# Side-chain swaps in a minibinder against a bacterial PIN domain-containing protein

Target, a bacterial PIN domain-containing protein: MIYLLDTDHISLIQRESGEAYHTLVTHMAQHSPTDIAFSIVSMHEQVLGCHTFINRARRSSDVIEGYDMLAQVLRDFSAVPVLPFDVSAAIVFDRLVDQRVRIGRMDLRIASIALSRDMVSVTRNASDFSKVPGLRIEDWSR

Starting binder: GEKERNRRILKKALKLVKKYEKKAKDKEVKKLYKKARKTIEAAQKTDYDTIKVLAYLWQVLFDAIKARFMGNVDAIEVDSYVQEQLA

Predicted complex (target, then binder):
């Protein structure tokens, strides 16, 4: 596996329409499916969104919609390999914290997975991810 | 040439997806096969450009994997064929 897609790219895949989606899928077509992965941290971020939606629901129809969203997250994350936040990623994460790399915790965990496996982070957020020493970054959406 | 290869790939993918769309009993699985069929039909309207065909096959792969996740074992035949062509 070479490319770890960030949460923003996964959201584009899920949107299935628009210029950014078509650019992303055209770029993905230049690579083998075995080269592309998601992270468990991105799944966690989308589950948190579903949790917030369900908690704010006022009607049974909104609760149904929220659980449908959660079920869809599960199905979507079955489409490619999902990488864990394992011991190797945790060692990298602790090192980056000690080096005082100041980006959001979820982004830092995704970056740590990518670094621990010598992968390229595919993200729209180069401004934050570029702060991570040694991390290779690409944007497949534009 | 490459265009003739791409035409043959899409023809076989379409045959498989149509077969399993008709066979599928689960409403949501049937929707996934219908979406995949429409994706292949759209690809057949192109000039069989290799990059565009590969992009369409990626979309079909996603739908086949989701159908397999929902317990539709027939989707493995579509999944396996499309993965072979993307390799």
């Amino acid at each position: 596996m070479i490319y770890l897609l960030d949460t923003d790219h996964i959201s584009l895949i899920q949107r299935e329409s628009g210029e950014a989606y078509h650019t992303l899928v055209t770029h993905m077509a230049q690579h083998s499916p075995t080269d592309i992965a998601f992270s468990i941290v991105s799944m966690h971020e989308q589950v948190l969104g579903c949790h917030t939606f369900i908690n704010r629901a006022r009607r049974s129809s909104d609760v149904i919609e929220g659980y449908d969203m959660l079920a869809q997250v599960l199905r979507d994350f079955s489409a490619v390999p999902v990488l864990p936040f394992d011991v190797s990623a945790a060692i990298v994460f602790d090192r980056l914290v000690d080096q005082r790399v100041r980006i959001g915790r979820m982004d830092l965990r995704i970056a740590s997975i990518a670094l621990s496996r010598d992968m390229v982070s595919v993200t729209r957020n180069a401004s934050d991810f570029s702060k991570v020493p040694g991390l290779r970054i690409e944007d497949w959406s534009r | 040439g490459e265009k003739e290869r791409n035409r043959r790939i899409l023809k076989k993918a379409l045959k498989l997806v149509k077969k399993y769309e008709k066979k599928a009993k689960d409403k949501e699985v049937k929707k996934l096969y219908k979406k995949a069929r429409k994706t292949i039909e759209a690809a057949q309207k192109t000039d069989y450009d290799t990059i565009k065909v590969l992009a369409y096959l990626w979309q079909v792969l996603f739908d086949a994997i989701k159908a397999r996740f929902m317990g539709n074992v027939d989707a493995i035949e579509v999944d396996s064929y499309v993965q072979e062509q993307l390799a």

All structures and binding outcomes here were computed predictions, and none was checked by experiment.

## Step 1: L54->R

The first swap put arginine in place of L54, on binder helix 3, which only grazed target A29. The binder bearing L54->R far outperformed the starting design in predicted binding and became the baseline, the best design so far and the one on which further swaps were made.

R54 lay against A29 and hydrogen-bonded to the backbone of target A29 and H31. Elsewhere, binder Q59 gained a hydrogen bond to target Y21, while binder W58 lost its packing with A29. Arginine's long reach and hydrogen-bond donors probably suited the exposed carbonyls where this target helix ended.

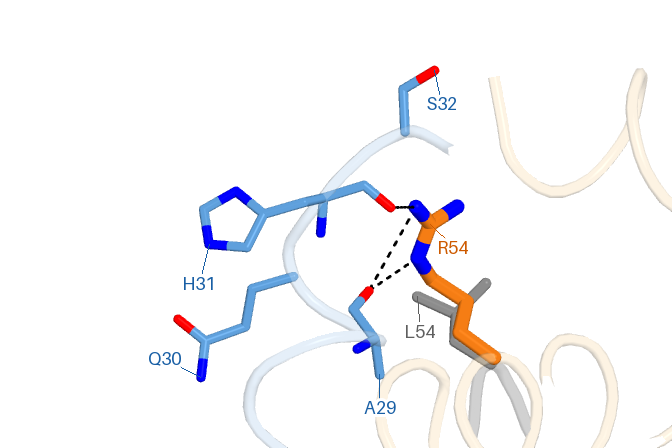
L54->R near target A29, Q30, H31 and S32, with the old side chain in gray, the new one in orange and target residues in blue. Dashes in these pictures mark polar contacts in a single prediction; the discussion ignores those that don't recur across predictions.

## Step 2: W58->L

Binder W58, on helix 3, rested against target M28, S32, P33 and I36 and hydrogen-bonded to the backbone of M28 and H31. Swapping it for leucine lowered predicted affinity sharply, and the baseline stood.

L58 kept only the packing with M28. Leucine likely fell short because it offered neither the broad face of the indole ring nor its NH donor.

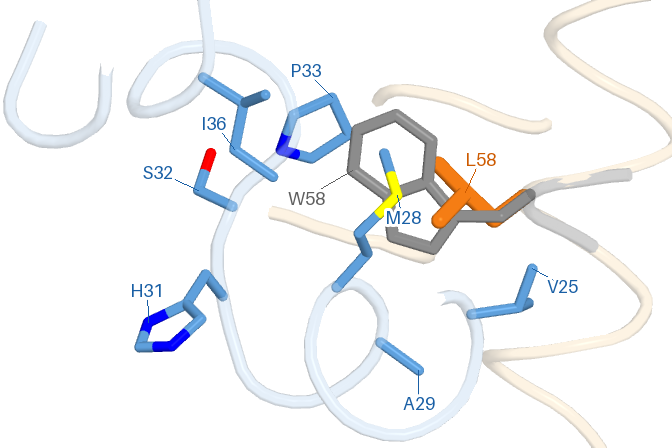
W58->L among target M28, H31, S32, P33 and I36.

## Step 3: K35->N

On binder helix 2, K35 formed a salt bridge with target E16. Introduced into the binder, K35->N gave a predicted affinity that was essentially conserved. The baseline kept its lysine.

The shorter, neutral N35 hardly reached E16. This particular salt bridge therefore seemed to add little, as often happens when water competes for exposed charges.

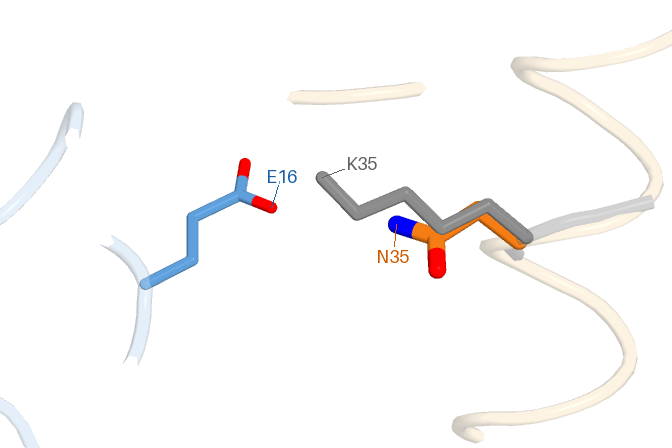
K35->N beside target E16.

## Step 4: T39->K

T39, a turn farther along binder helix 2, had no consistent contact with the target. With T39->K, the binder was predicted to outperform the baseline, and the swap was carried forward.

K39 formed a salt bridge with target E16, and binder Q59 settled against target V25. A long, positive side chain plausibly helped by reaching an acid that threonine could not.

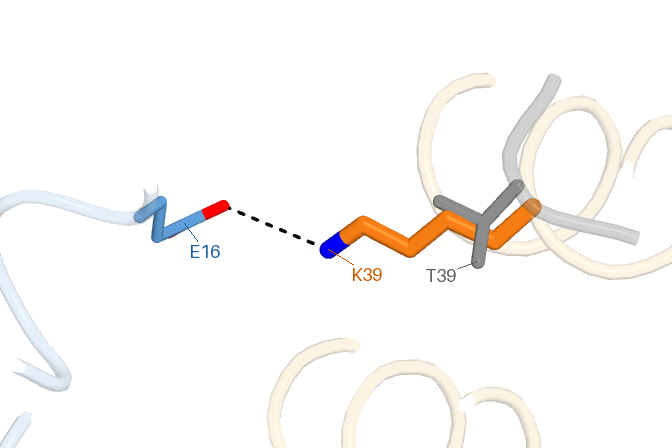
T39->K beside target E16.

## Step 5: R54->V

Binder R54 touched target A29 and bonded to the backbone of A29 and H31. Replacing it with valine caused a large drop in computed affinity, so arginine stayed.

The variant could not be placed reliably on the target, leaving no new contacts to interpret. A short hydrocarbon side chain cannot donate hydrogen bonds, which was the likely difficulty.

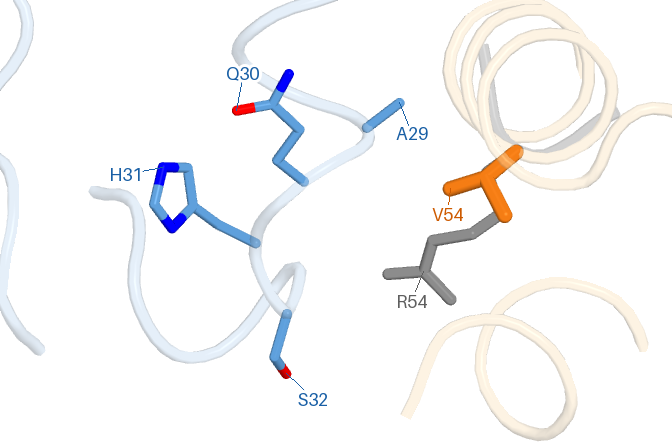
R54->V near target A29, Q30, H31 and S32.

## Step 6: A55->Y

The methyl group of A55, on binder helix 3, sat against target V25. A55->Y gave a modelled affinity close to that of the baseline and was not adopted.

Y55 still met V25 and added packing and a hydrogen bond with target H22. Binder K66 also gained a salt bridge to target E16, and binder Q83 touched target P33. The added contacts brought no clear benefit, perhaps because accommodating the ring carried its own cost.

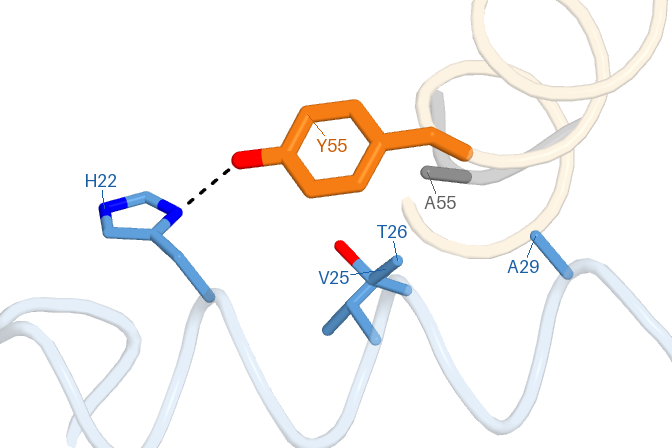
A55->Y near target H22, V25, T26 and A29.

## Step 7: L86->V

From binder helix 4, L86 leaned on target P33. The binder carrying L86->V underperformed the baseline in the prediction, and leucine was retained.

V86 still touched P33, so no lost partner explained the result. Valine, one carbon shorter, may have covered the proline ring less fully.

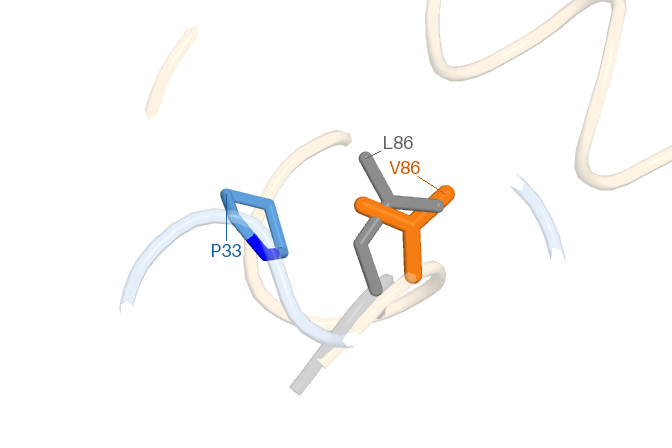
L86->V beside target P33.

## Step 8: K66->R

K66, on binder helix 3, lay along target R75 and formed a salt bridge with target D76. Changing it to arginine left predicted affinity about the same, and the baseline was unchanged.

R66 bridged to both E16 and D76 of the target. Binder I51 and I65 gained packing with target A29 and S78, respectively, while binder L61 and F62 lost theirs with target P33 and V80. Either positive residue appeared to serve, with the gains and losses possibly cancelling.

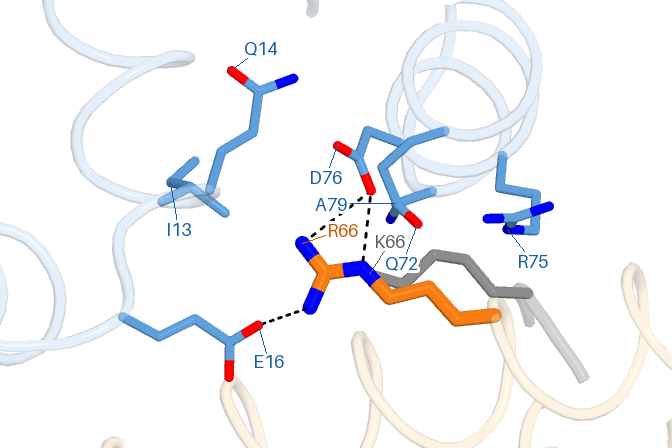
K66->R near target E16, R75 and D76.

## Step 9: R54->M

Methionine next replaced binder R54, the hydrogen-bond donor to the backbone of target A29 and H31. The resulting predicted affinity was severely compromised, and the swap was dropped.

No dependable bound arrangement emerged. Methionine is long and flexible like arginine but lacks its charge and donors, which suggested that reach alone was not enough.

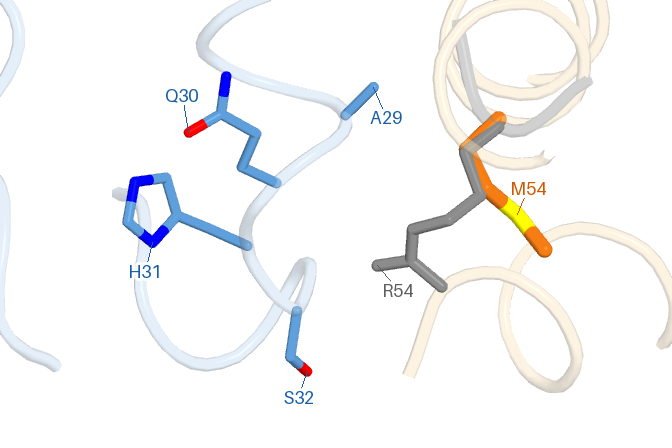
R54->M near target A29, Q30, H31 and S32.

## Step 10: I51->N

I51, on binder helix 3, made only glancing contact with target T26, A29 and Q30. The binder bearing I51->N was predicted to bind less well than the baseline, which kept isoleucine.

N51 merely brushed A29. Even light nonpolar contact may have been useful here, or asparagine, a poor helix former, may have unsettled the binder's helix.

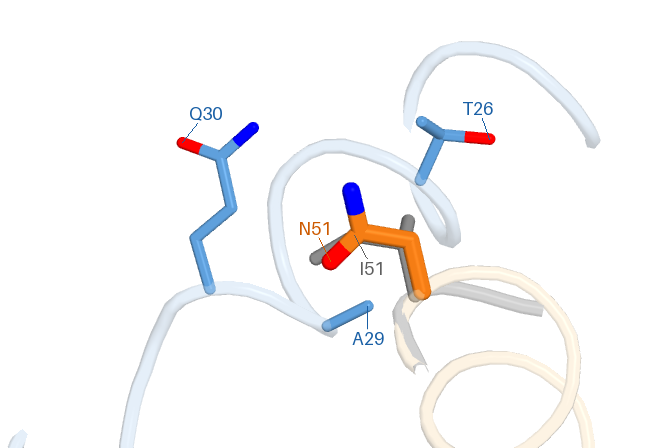
I51->N near target T26, A29 and Q30.

## Step 11: A55->T

Binder A55, in contact with target V25, was changed to threonine. The swap lowered computed affinity and was set aside.

T55 still met V25. Farther along, binder F62 lost contact with target V80, and the packing of binder K66 shifted from target R75 to D76. Since the larger tyrosine had been tolerated, size alone was an unlikely cause. Threonine's branching next to the backbone may have altered how the helix sat.

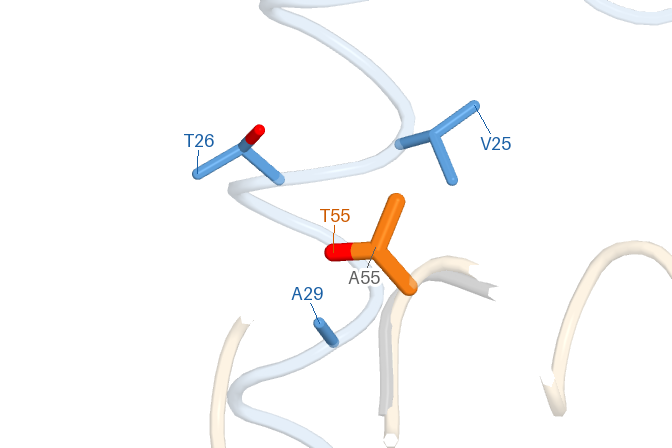
A55->T near target V25, T26 and A29.

## Step 12: R54->E

This swap reversed the charge of binder R54, which had bonded to the backbone at target A29 and H31. R54->E gave a greatly reduced predicted affinity, and arginine remained.

The position of this variant on the target was uncertain. Glutamate offers carbonyl oxygens no donor and would tend to repel them. Leucine, valine, methionine and glutamate all lacked side-chain donors, the simplest explanation for their falling so far behind arginine.

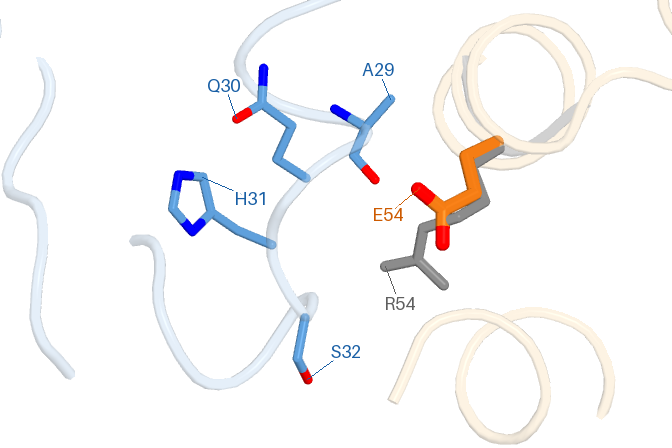
R54->E, with the variant laid onto the earlier design's pose, near target A29, Q30, H31 and S32.

## Step 13: Q59->V

Q59, on binder helix 3, hydrogen-bonded to target Y21 and rested against Y21 and V25. In predicted binding, the Q59->V variant performed much like the baseline, which stayed in place.

V59 only skimmed those target residues, while binder Q83 picked up contact with target P33. The glutamine's hydrogen bond thus appeared dispensable.

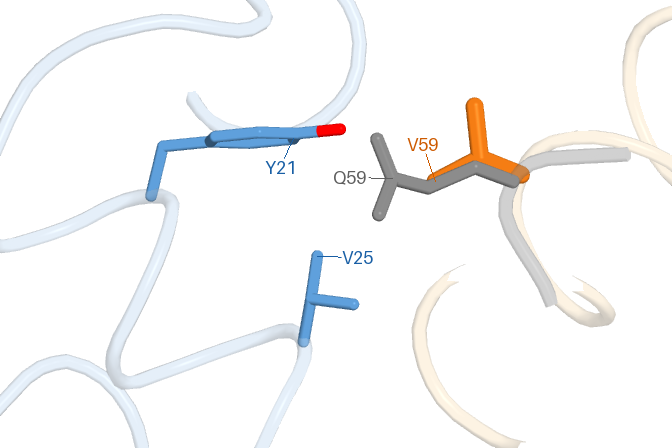
Q59->V near target Y21 and V25.

## Step 14: Q59->F

The same binder glutamine, the partner of target Y21 and V25, was then swapped for phenylalanine. This lowered modelled affinity, so Q59 was kept.

F59 pressed against target I13, Y21 and V25, but binder A55 lost its contact with V25. Because valine had given up the hydrogen bond at no clear cost, the likelier problem was a bulky ring displacing neighboring packing.

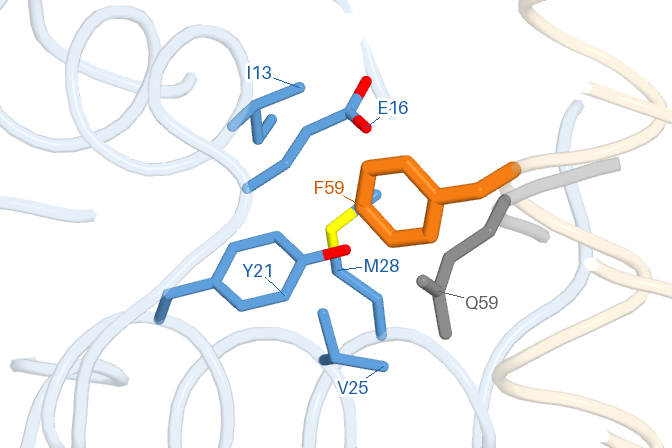
Q59->F near target I13, Y21 and V25.

## Step 15: W58->L

W58->L was repeated on the baseline that now included K39. Binder W58 still contacted target M28, S32, P33 and I36 and bonded to the backbone of M28 and H31. The swap gave a compromised predicted affinity and was not kept.

L58 again touched only M28. The penalty was plain, though smaller than in step 2, a difference the contacts did not explain. Both comparisons pointed to the value of the indole ring.

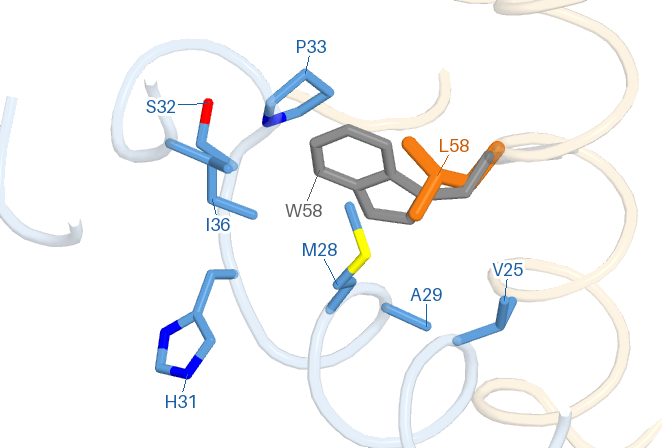
W58->L near target M28, H31, S32, P33 and I36.

## Step 16: A55->W

Tryptophan took the place of binder A55, the small residue facing target V25. The binder bearing A55->W fell far below the baseline in predicted binding, and alanine stayed.

W55 lay against target H22 and V25, but binder K39 lost its salt bridge to target E16, and binder Q59 its packing with target Y21. Unlike tyrosine, tryptophan made no hydrogen bond to H22, and its wider ring may have pushed nearby contacts apart.

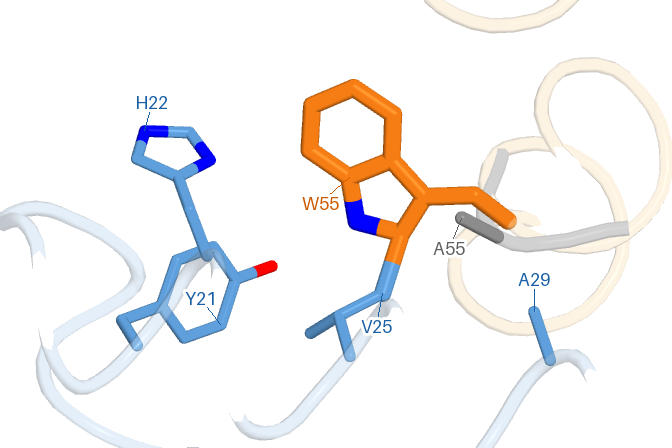
A55->W near target Y21, H22, V25 and A29.

## Step 17: I51->E

Binder I51, lightly touching target T26, A29 and Q30, was changed to glutamate. The swap reduced predicted affinity and was discarded.

E51 lay against T26 and hydrogen-bonded to Q30. Binder K66 gained packing with target D76, while binder F62 lost contact with target V80. Taken with asparagine, this suggested a preference for a nonpolar side chain, even when a polar one found a partner.

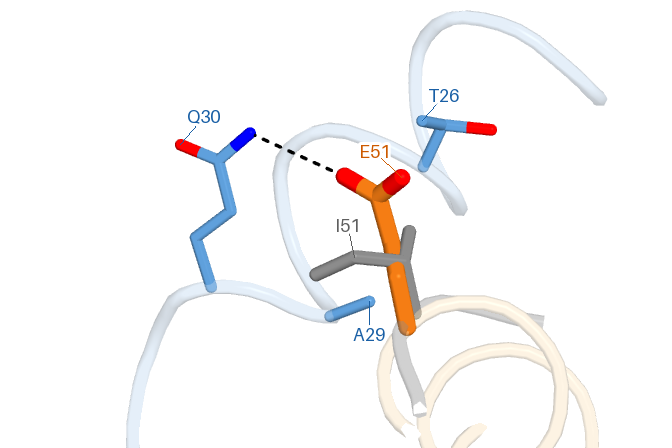
I51->E near target T26, A29 and Q30.

## Step 18: I65->S

I65, on binder helix 3, rested on A79 in a target loop. Introduced into the binder, I65->S gave a greatly improved predicted affinity, and the variant became the baseline.

S65 nestled against target S78 and A79 and hydrogen-bonded to S78 through both side chain and backbone. Binder I51 gained packing with target A29, binder W58 with target V80, and binder K66 a salt bridge to target E16. Binder Q59 and F62 lost their packing with target V25 and V80, respectively. The small, polar serine probably let the helix settle closer to the loop.

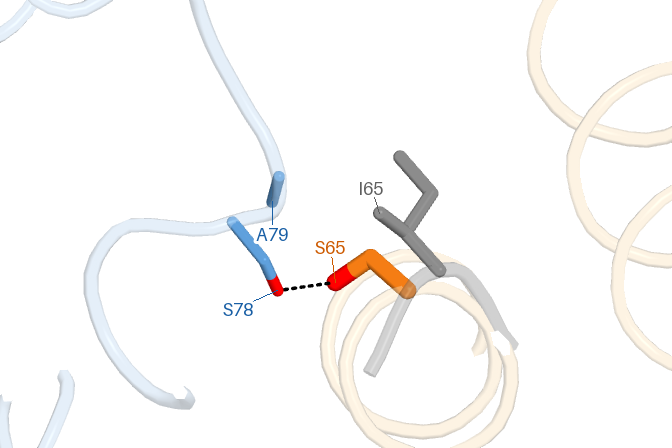
I65->S near target S78 and A79.

## The design with T39->K/L54->R/I65->S

The best design overall carried T39->K/L54->R/I65->S. Its predicted binding was far better than that of the starting binder, and its interface was modelled with confidence.

Final binder: GEKERNRRILKKALKLVKKYEKKAKDKEVKKLYKKARKKIEAAQKTDYDTIKVRAYLWQVLFDASKARFMGNVDAIEVDSYVQEQLA

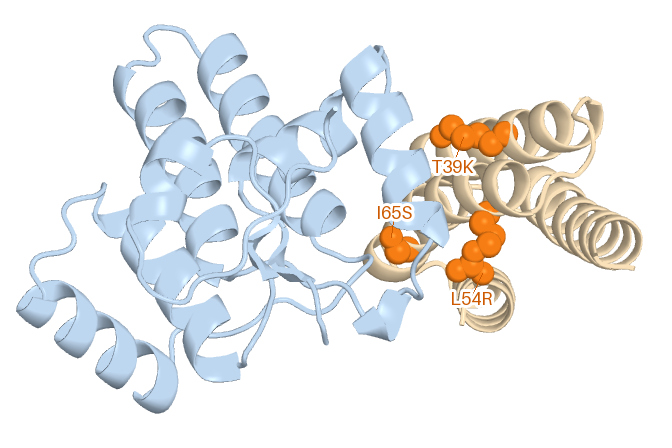
The whole final complex, with the target in pale blue, the binder in pale orange and the side chains from T39->K/L54->R/I65->S as orange spheres.

## What this target wants from a binder

The predictions favored an interface carried by binder helix 3. Position 54 did best with arginine donating hydrogen bonds to the target backbone at A29 and H31, position 58 with tryptophan covering the patch around target M28 and P33, and position 65 with a small hydroxyl side chain beside target S78. Binder L61, F62, F69 and M70 supplied further packing, although their importance was not tested.

Around that core, the predictions favored nonpolar I51, leucine over valine at 86, and alanine at 55, where tyrosine was also tolerated. Either lysine or arginine at 66 suited target D76. Lysine was preferred to threonine at 39, though its salt bridge to target E16 was not among the final design's contacts. Binder K35 and Q59 tolerated asparagine and valine, respectively.

The choices to avoid, by these predictions, were nonpolar or acidic residues at 54, leucine at 58, asparagine or glutamate at 51, threonine or tryptophan at 55, and phenylalanine at 59. Added contacts alone were a poor guide: the largest predicted gains came with hydrogen bonds to the target where its helices gave way to loops.